Substitutions in a minibinder against an AsnC-type protein

The starting design is a 77-residue helical minibinder that lays its first two helices against an HTH asnC-type domain-containing protein from Pseudomonadota. All structures and effects on binding described here come from computation, and none has been measured.

Target sequence: MHAIDAKDRQLLELLYRNARLPLKTIAARVGLARSSVRERVARLESSGVIRGYRAEVAWPQTPESVQAYFQVRLRQTPAAALVRRLRDRPEFERCCSIGGEVDLVLSASVDSLAALNGLRDWLAVQAEVASVSTSVVLSEDFRR

Starting design: SERRREQLRRFVREQAEAVAEHLRQGRLEQAENDVDILEQIARYQAPEDPEAREILEILESSSLEEIPARLFEALAQ

The site combines a target helix carrying L113, N117, R120 and D121 with neighboring strands and loops. On the binder's first helix, Q7 hydrogen bonds to the backbone of target P63, R10 forms a salt bridge with target E64, and F11 rests against target V66 and L113. Farther along, binder Q15 and H22 hydrogen bond to target N117 and D121, respectively.

On the second helix, binder N33 and D34 meet target R120, while I37 and Q40 address the target strand at T134 and V136. Binder I41 contacts target L113, and Y44 reaches target L138. Each trial is compared with the running best, initially this design, and substitutions always refer to the binder.

In the first trial, Y44A is computed to be unfavorable. The tyrosine, on the second helix, lies against L138 in a target loop, and alanine would leave most of that leucine uncovered. The variant cannot be placed reliably, so lost hydrophobic contact is a likely explanation rather than a demonstrated one.

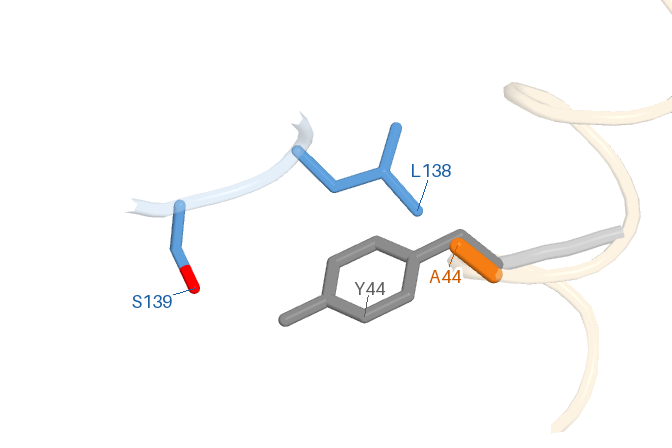
Y44A near target L138 and S139, with the old side chain in gray, the new one in orange and target residues in blue. These views use one predicted model apiece and draw its polar contacts as dashes; some don't hold up in repeat predictions, and the text doesn't count them.

Q15M scores below the running best. This first-helix glutamine both leans on target L113 and hydrogen bonds to target N117. Methionine could supply the nonpolar contact but has no amide for the hydrogen bond, which may be the cost, though its placement is uncertain.

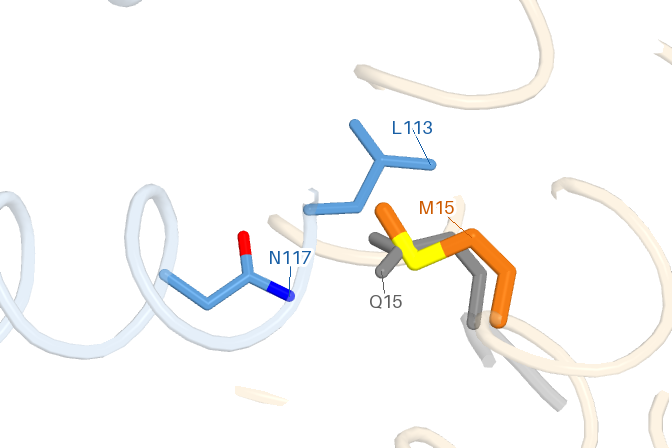
Q15M with target L113 and N117.

The pair Q40L+I41F is predicted to be harmful. Leucine cannot reproduce the hydrogen bonds from binder Q40 to the backbone of target T134 and V136, and phenylalanine puts a larger ring where I41 meets target L113. Either could be responsible, and the model offers no dependable arrangement to help decide.

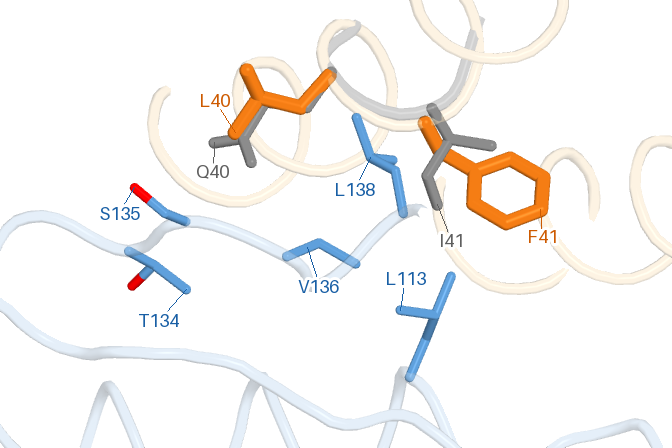
Q40L+I41F laid onto the earlier design's pose, with target L113, T134, S135, V136 and L138.

I37F also scores below the running best. The isoleucine sits on the second helix against target T134 and V136, where a compact branched side chain suits the strand surface. A rigid aromatic ring may be too bulky here, although the resulting complex is too uncertain to establish a clash.

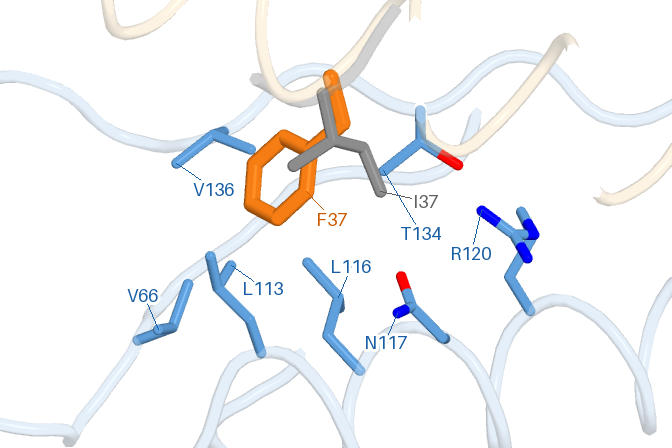
I37F laid onto the earlier design's pose, with surrounding target residues including L116, T134 and V136.

N33H is predicted to be harmless, scoring about level with the running best. Histidine lies against target R120 just as asparagine does, suggesting that either polar side chain can provide this contact. With nothing gained, the asparagine stays.

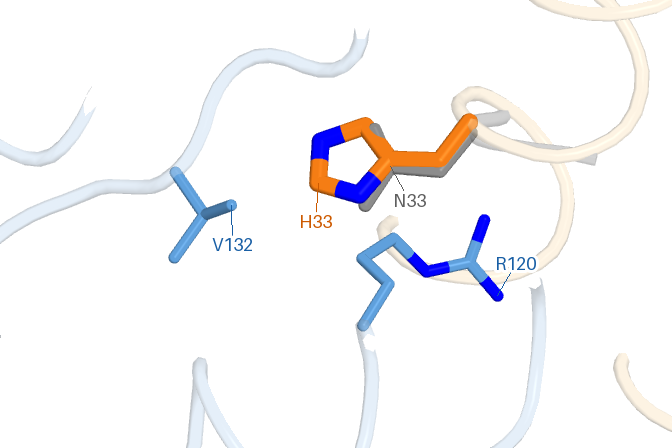
N33H beside target R120 and V132.

H22A likewise leaves the score about unchanged and is not adopted. Alanine cannot make the histidine's hydrogen bond from the first helix to target D121, so that bond seems to contribute little. The variant's position on the target is doubtful, however, which limits the inference.

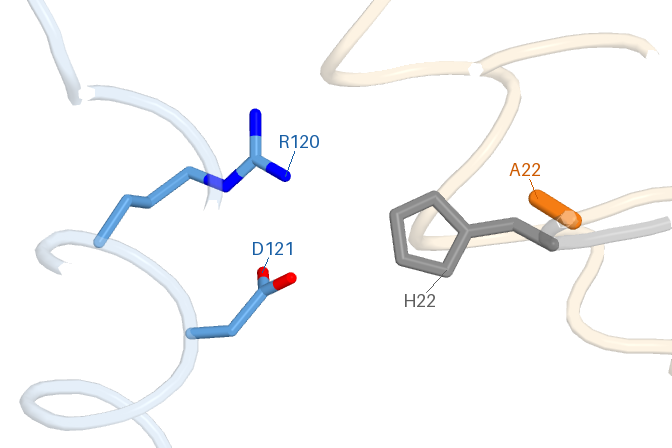
H22A near target R120 and D121.

Q15W+D34E is computed to be unfavorable. Tryptophan brings a bulky ring to the spot where glutamine fits against target L113 and N117, while glutamate lengthens the acid that pairs with target R120. No trustworthy pose emerges, and the two effects cannot be separated.

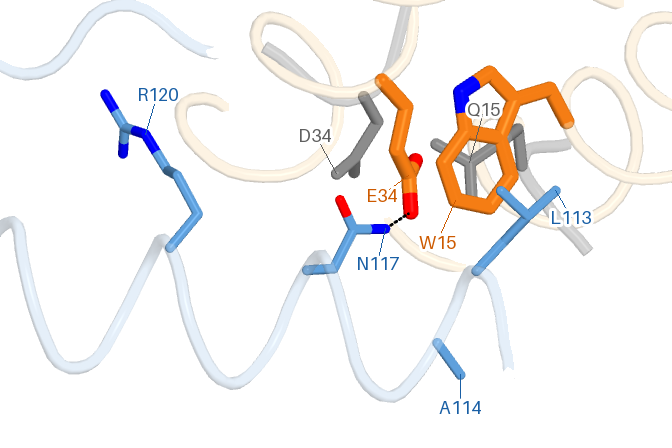
Q15W+D34E with target L113, A114, N117 and R120.

D34R+I37V scores below the running best. The first substitution reverses the charge of the binder's salt-bridge partner for target R120, and the second removes a carbon from the side chain against target T134 and V136. With both made together and the docking unresolved, neither can be assigned the loss.

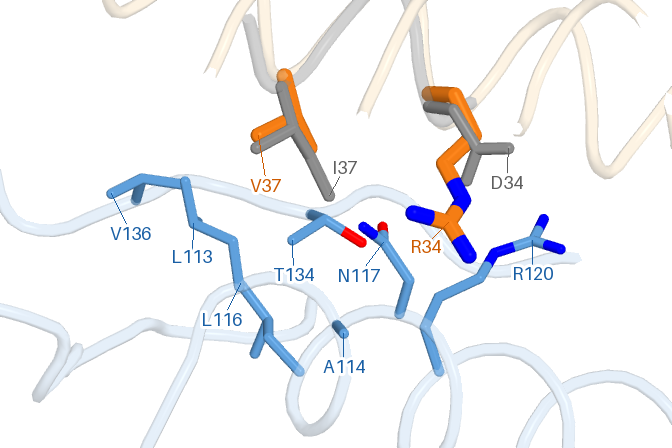
D34R+I37V with target residues including N117, R120, T134 and V136.

The next trial, E14H+Q40H, is predicted to be harmful. Binder E14, on the first helix, only grazes target E64, S112, L113 and A114, whereas Q40 bonds directly to the target strand. Histidine may lack the reach or geometry to replace those bonds, but the placement is unreliable and position 14 could contribute too.

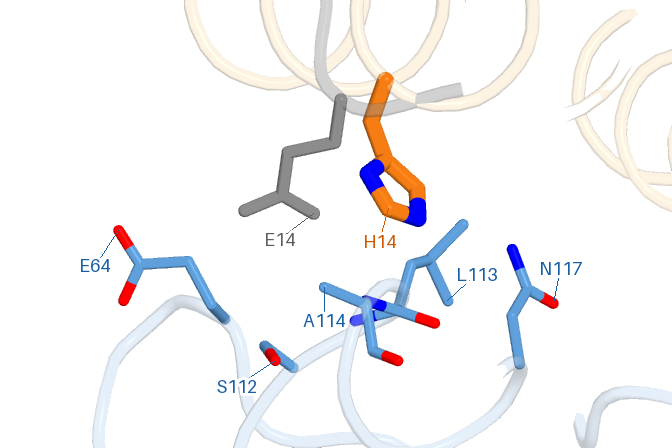
E14H near target E64, S112, L113, A114 and N117.

F11L is computed to be unfavorable. The phenylalanine covers target V66 and L113, a nonpolar patch spanning strand and helix. Leucine is also hydrophobic but smaller, so the broad ring may be needed to span both residues. The leucine's own contacts remain uncertain.

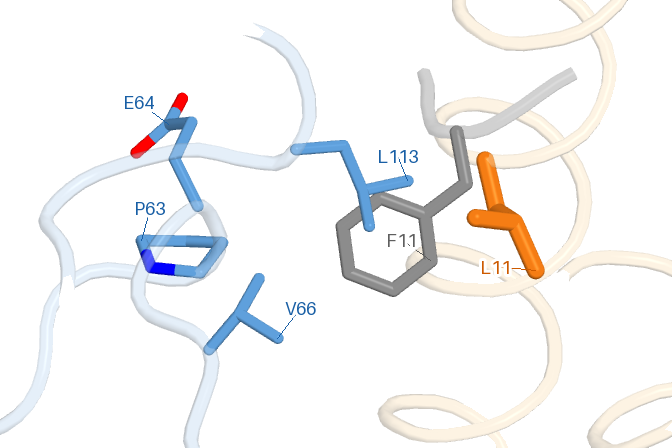
F11L with target P63, E64, V66 and L113.

D34Y scores about the same as the running best and is left aside. Tyrosine gives up the negative charge behind the salt bridge to target R120, yet there is no evident penalty. That bridge may be dispensable, or the ring may compensate; the pose is too doubtful to say.

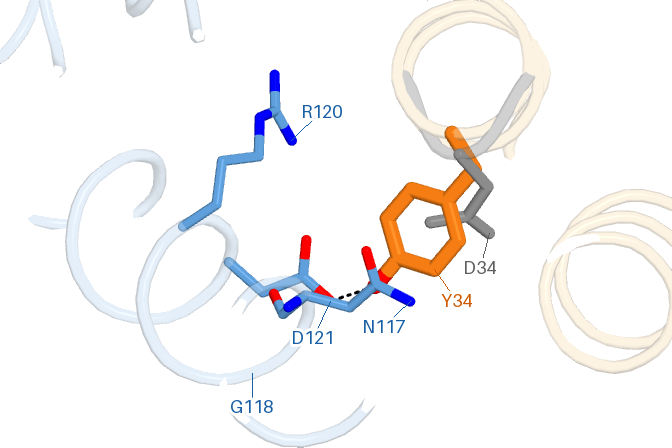
D34Y beside target N117, G118, R120 and D121.

E14Q+H22A scores above the running best and takes its place. Where binder E14 made only glancing contact, Q14 settles against target L113 and A114. A22 has no stable partner, but binder Q30 now touches target D121.

Since H22A alone changed little, E14Q is the likelier contributor, though the two may act together. A neutral amide plausibly sits more easily than a carboxylate beside nonpolar residues and the acidic target E64.

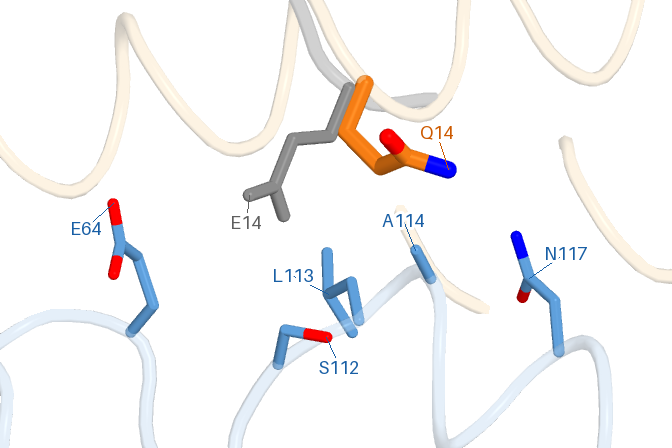
E14Q with target E64, S112, L113, A114 and N117.

Q7I is predicted to be helpful and is carried forward. Near the start of the first helix, glutamine touches target P63 and hydrogen bonds to its backbone. Isoleucine keeps only the nonpolar contact, while binder F11 gains contact with target E64. A hydrophobic neighbor for the proline ring is apparently worth more than a hydrogen bond at this edge of the site.

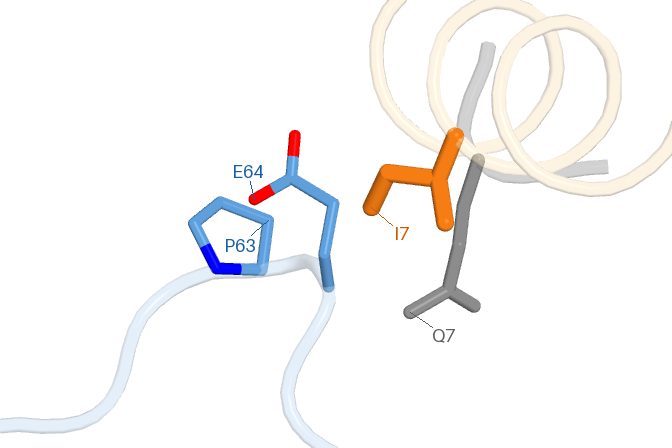
Q7I beside target P63 and E64.

D34K is predicted to be harmless but no better, so the running best stands. The salt bridge to target R120 gives way to one with target D121, and the lysine also lies along target N117. Binder E29 takes over the pairing with R120, binder N33 gains a hydrogen bond to target T134, and binder Q30 loses one to D121. These gains and losses appear to cancel.

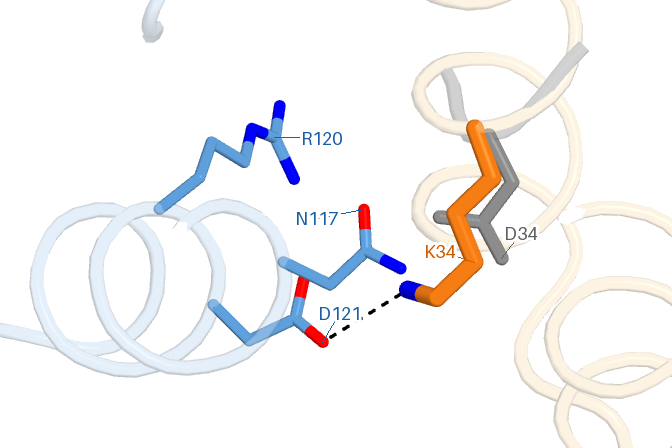
D34K with target N117, R120 and D121.

R10W scores far below the running best. The first-helix arginine both lies against target E64 and forms a salt bridge with it. Tryptophan offers bulk without charge, and the model can no longer position the binder with confidence. The large drop suggests that this ion pair helps anchor the helix.

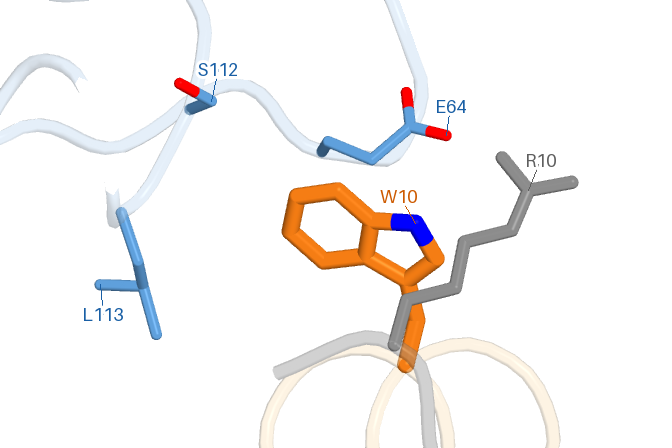
R10W near target E64, S112 and L113.

D34R, now on its own, is computed to be favorable and joins the running best. Like lysine, arginine trades the bridge to target R120 for one to target D121 and rests on target N117. Binder E29 again pairs with R120, perhaps offsetting the closeness of two positive charges, and binder Q30 again loses its hydrogen bond to D121.

The contacts do not explain why arginine outperforms lysine, though its broad guanidinium group may fit better. The result also casts suspicion on I37V in the earlier pair, with the caveat that the rest of the binder has since changed.

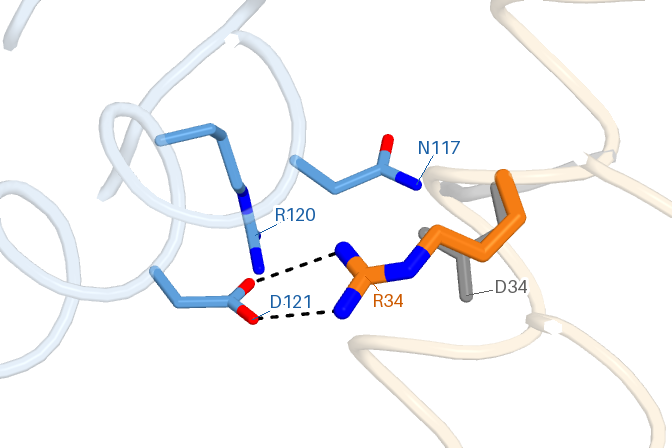
D34R with target N117, R120 and D121.

Q40S is predicted to be very harmful. Glutamine hydrogen bonds to the backbone of target T134 and V136, whereas serine, though polar, seems too short and merely brushes target L138. Binder Q14 also loses contact with target A114, and binder I37 with target L116. Those wider losses suggest that the glutamine helps seat both helices.

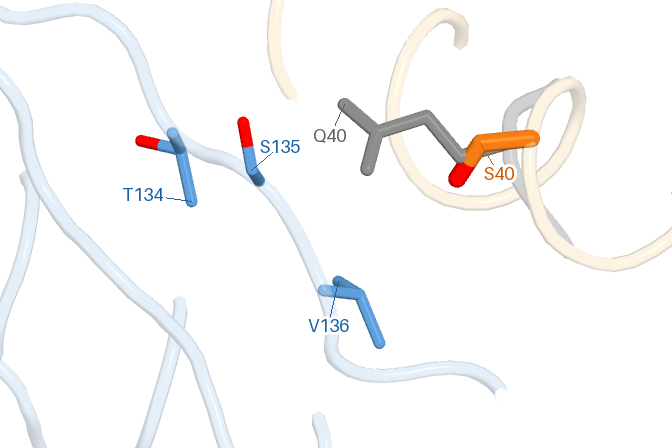
Q40S beside target T134, S135 and V136.

R34N+Y44R scores far below the running best. Asparagine removes the charge that pairs with target D121, while arginine replaces the aromatic ring against target L138 with a flexible, charged side chain. Both could hurt, but no credible pose is found and their shares are unknown.

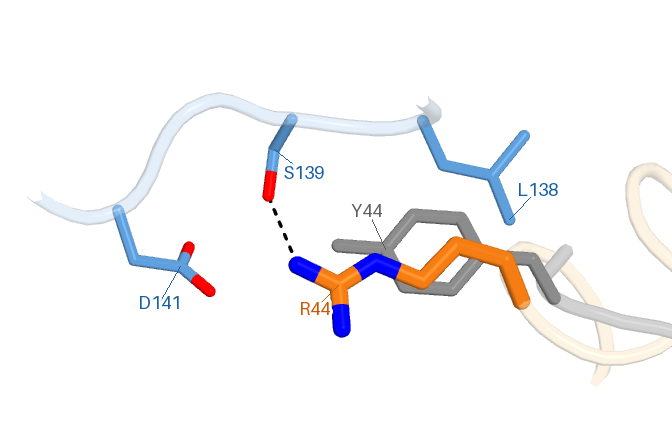
Y44R near target L138, S139 and D141.

E29D is computed to be favorable and is kept. On the second helix, glutamate both lies against target R120 and forms a salt bridge with it, while aspartate retains only the bridge. The shorter side chain may hold its charge in place with less flexibility to lose, but the contacts alone do not account for the gain.

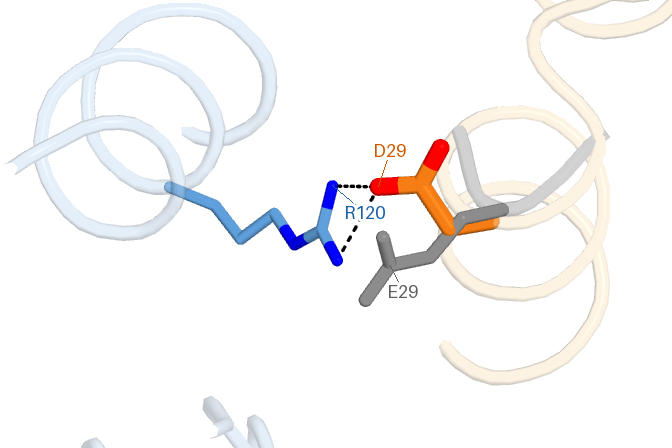
E29D with target R120.

The best design overall carries Q7I+E14Q+H22A+E29D+D34R. It scores far above the starting design, and its interface is predicted with confidence.

Final design: SERRREILRRFVRQQAEAVAEALRQGRLDQAENRVDILEQIARYQAPEDPEAREILEILESSSLEEIPARLFEALAQ

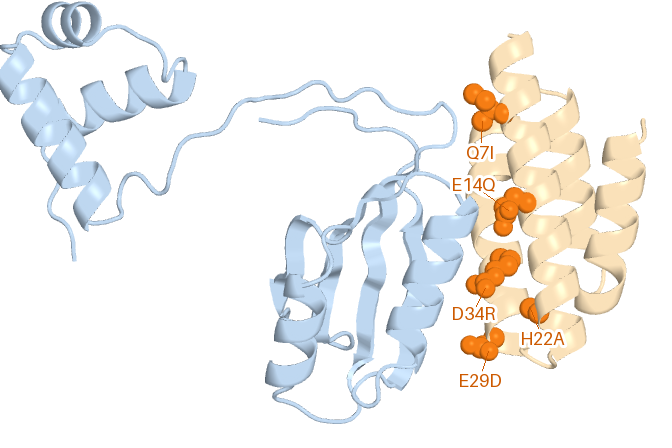
The final complex, with the target in pale blue, the binder in pale orange and side chains that differ from the start as orange spheres.

Against this target, the predictions favor a close-fitting nonpolar center: binder F11 and I41 against target L113, I37 against target L116, T134 and V136, and Y44 against target L138. They also favor amides at particular places, with binder Q40 bonding to the strand backbone, Q15 bonding to target N117 and, less directly established, Q14 beside target A114. Around these, they prefer binder I7 against target P63 and complementary charges, pairing binder R10 with target E64, D29 with target R120 and R34 with target D121.

Binder positions 22 and 33 appear more tolerant. The changes to avoid, on these predictions, are shrinking the aromatics at binder positions 11 and 44, putting a bulky ring at 37, replacing the amide at 15 and, above all, shortening Q40 or exchanging R10 for an uncharged ring.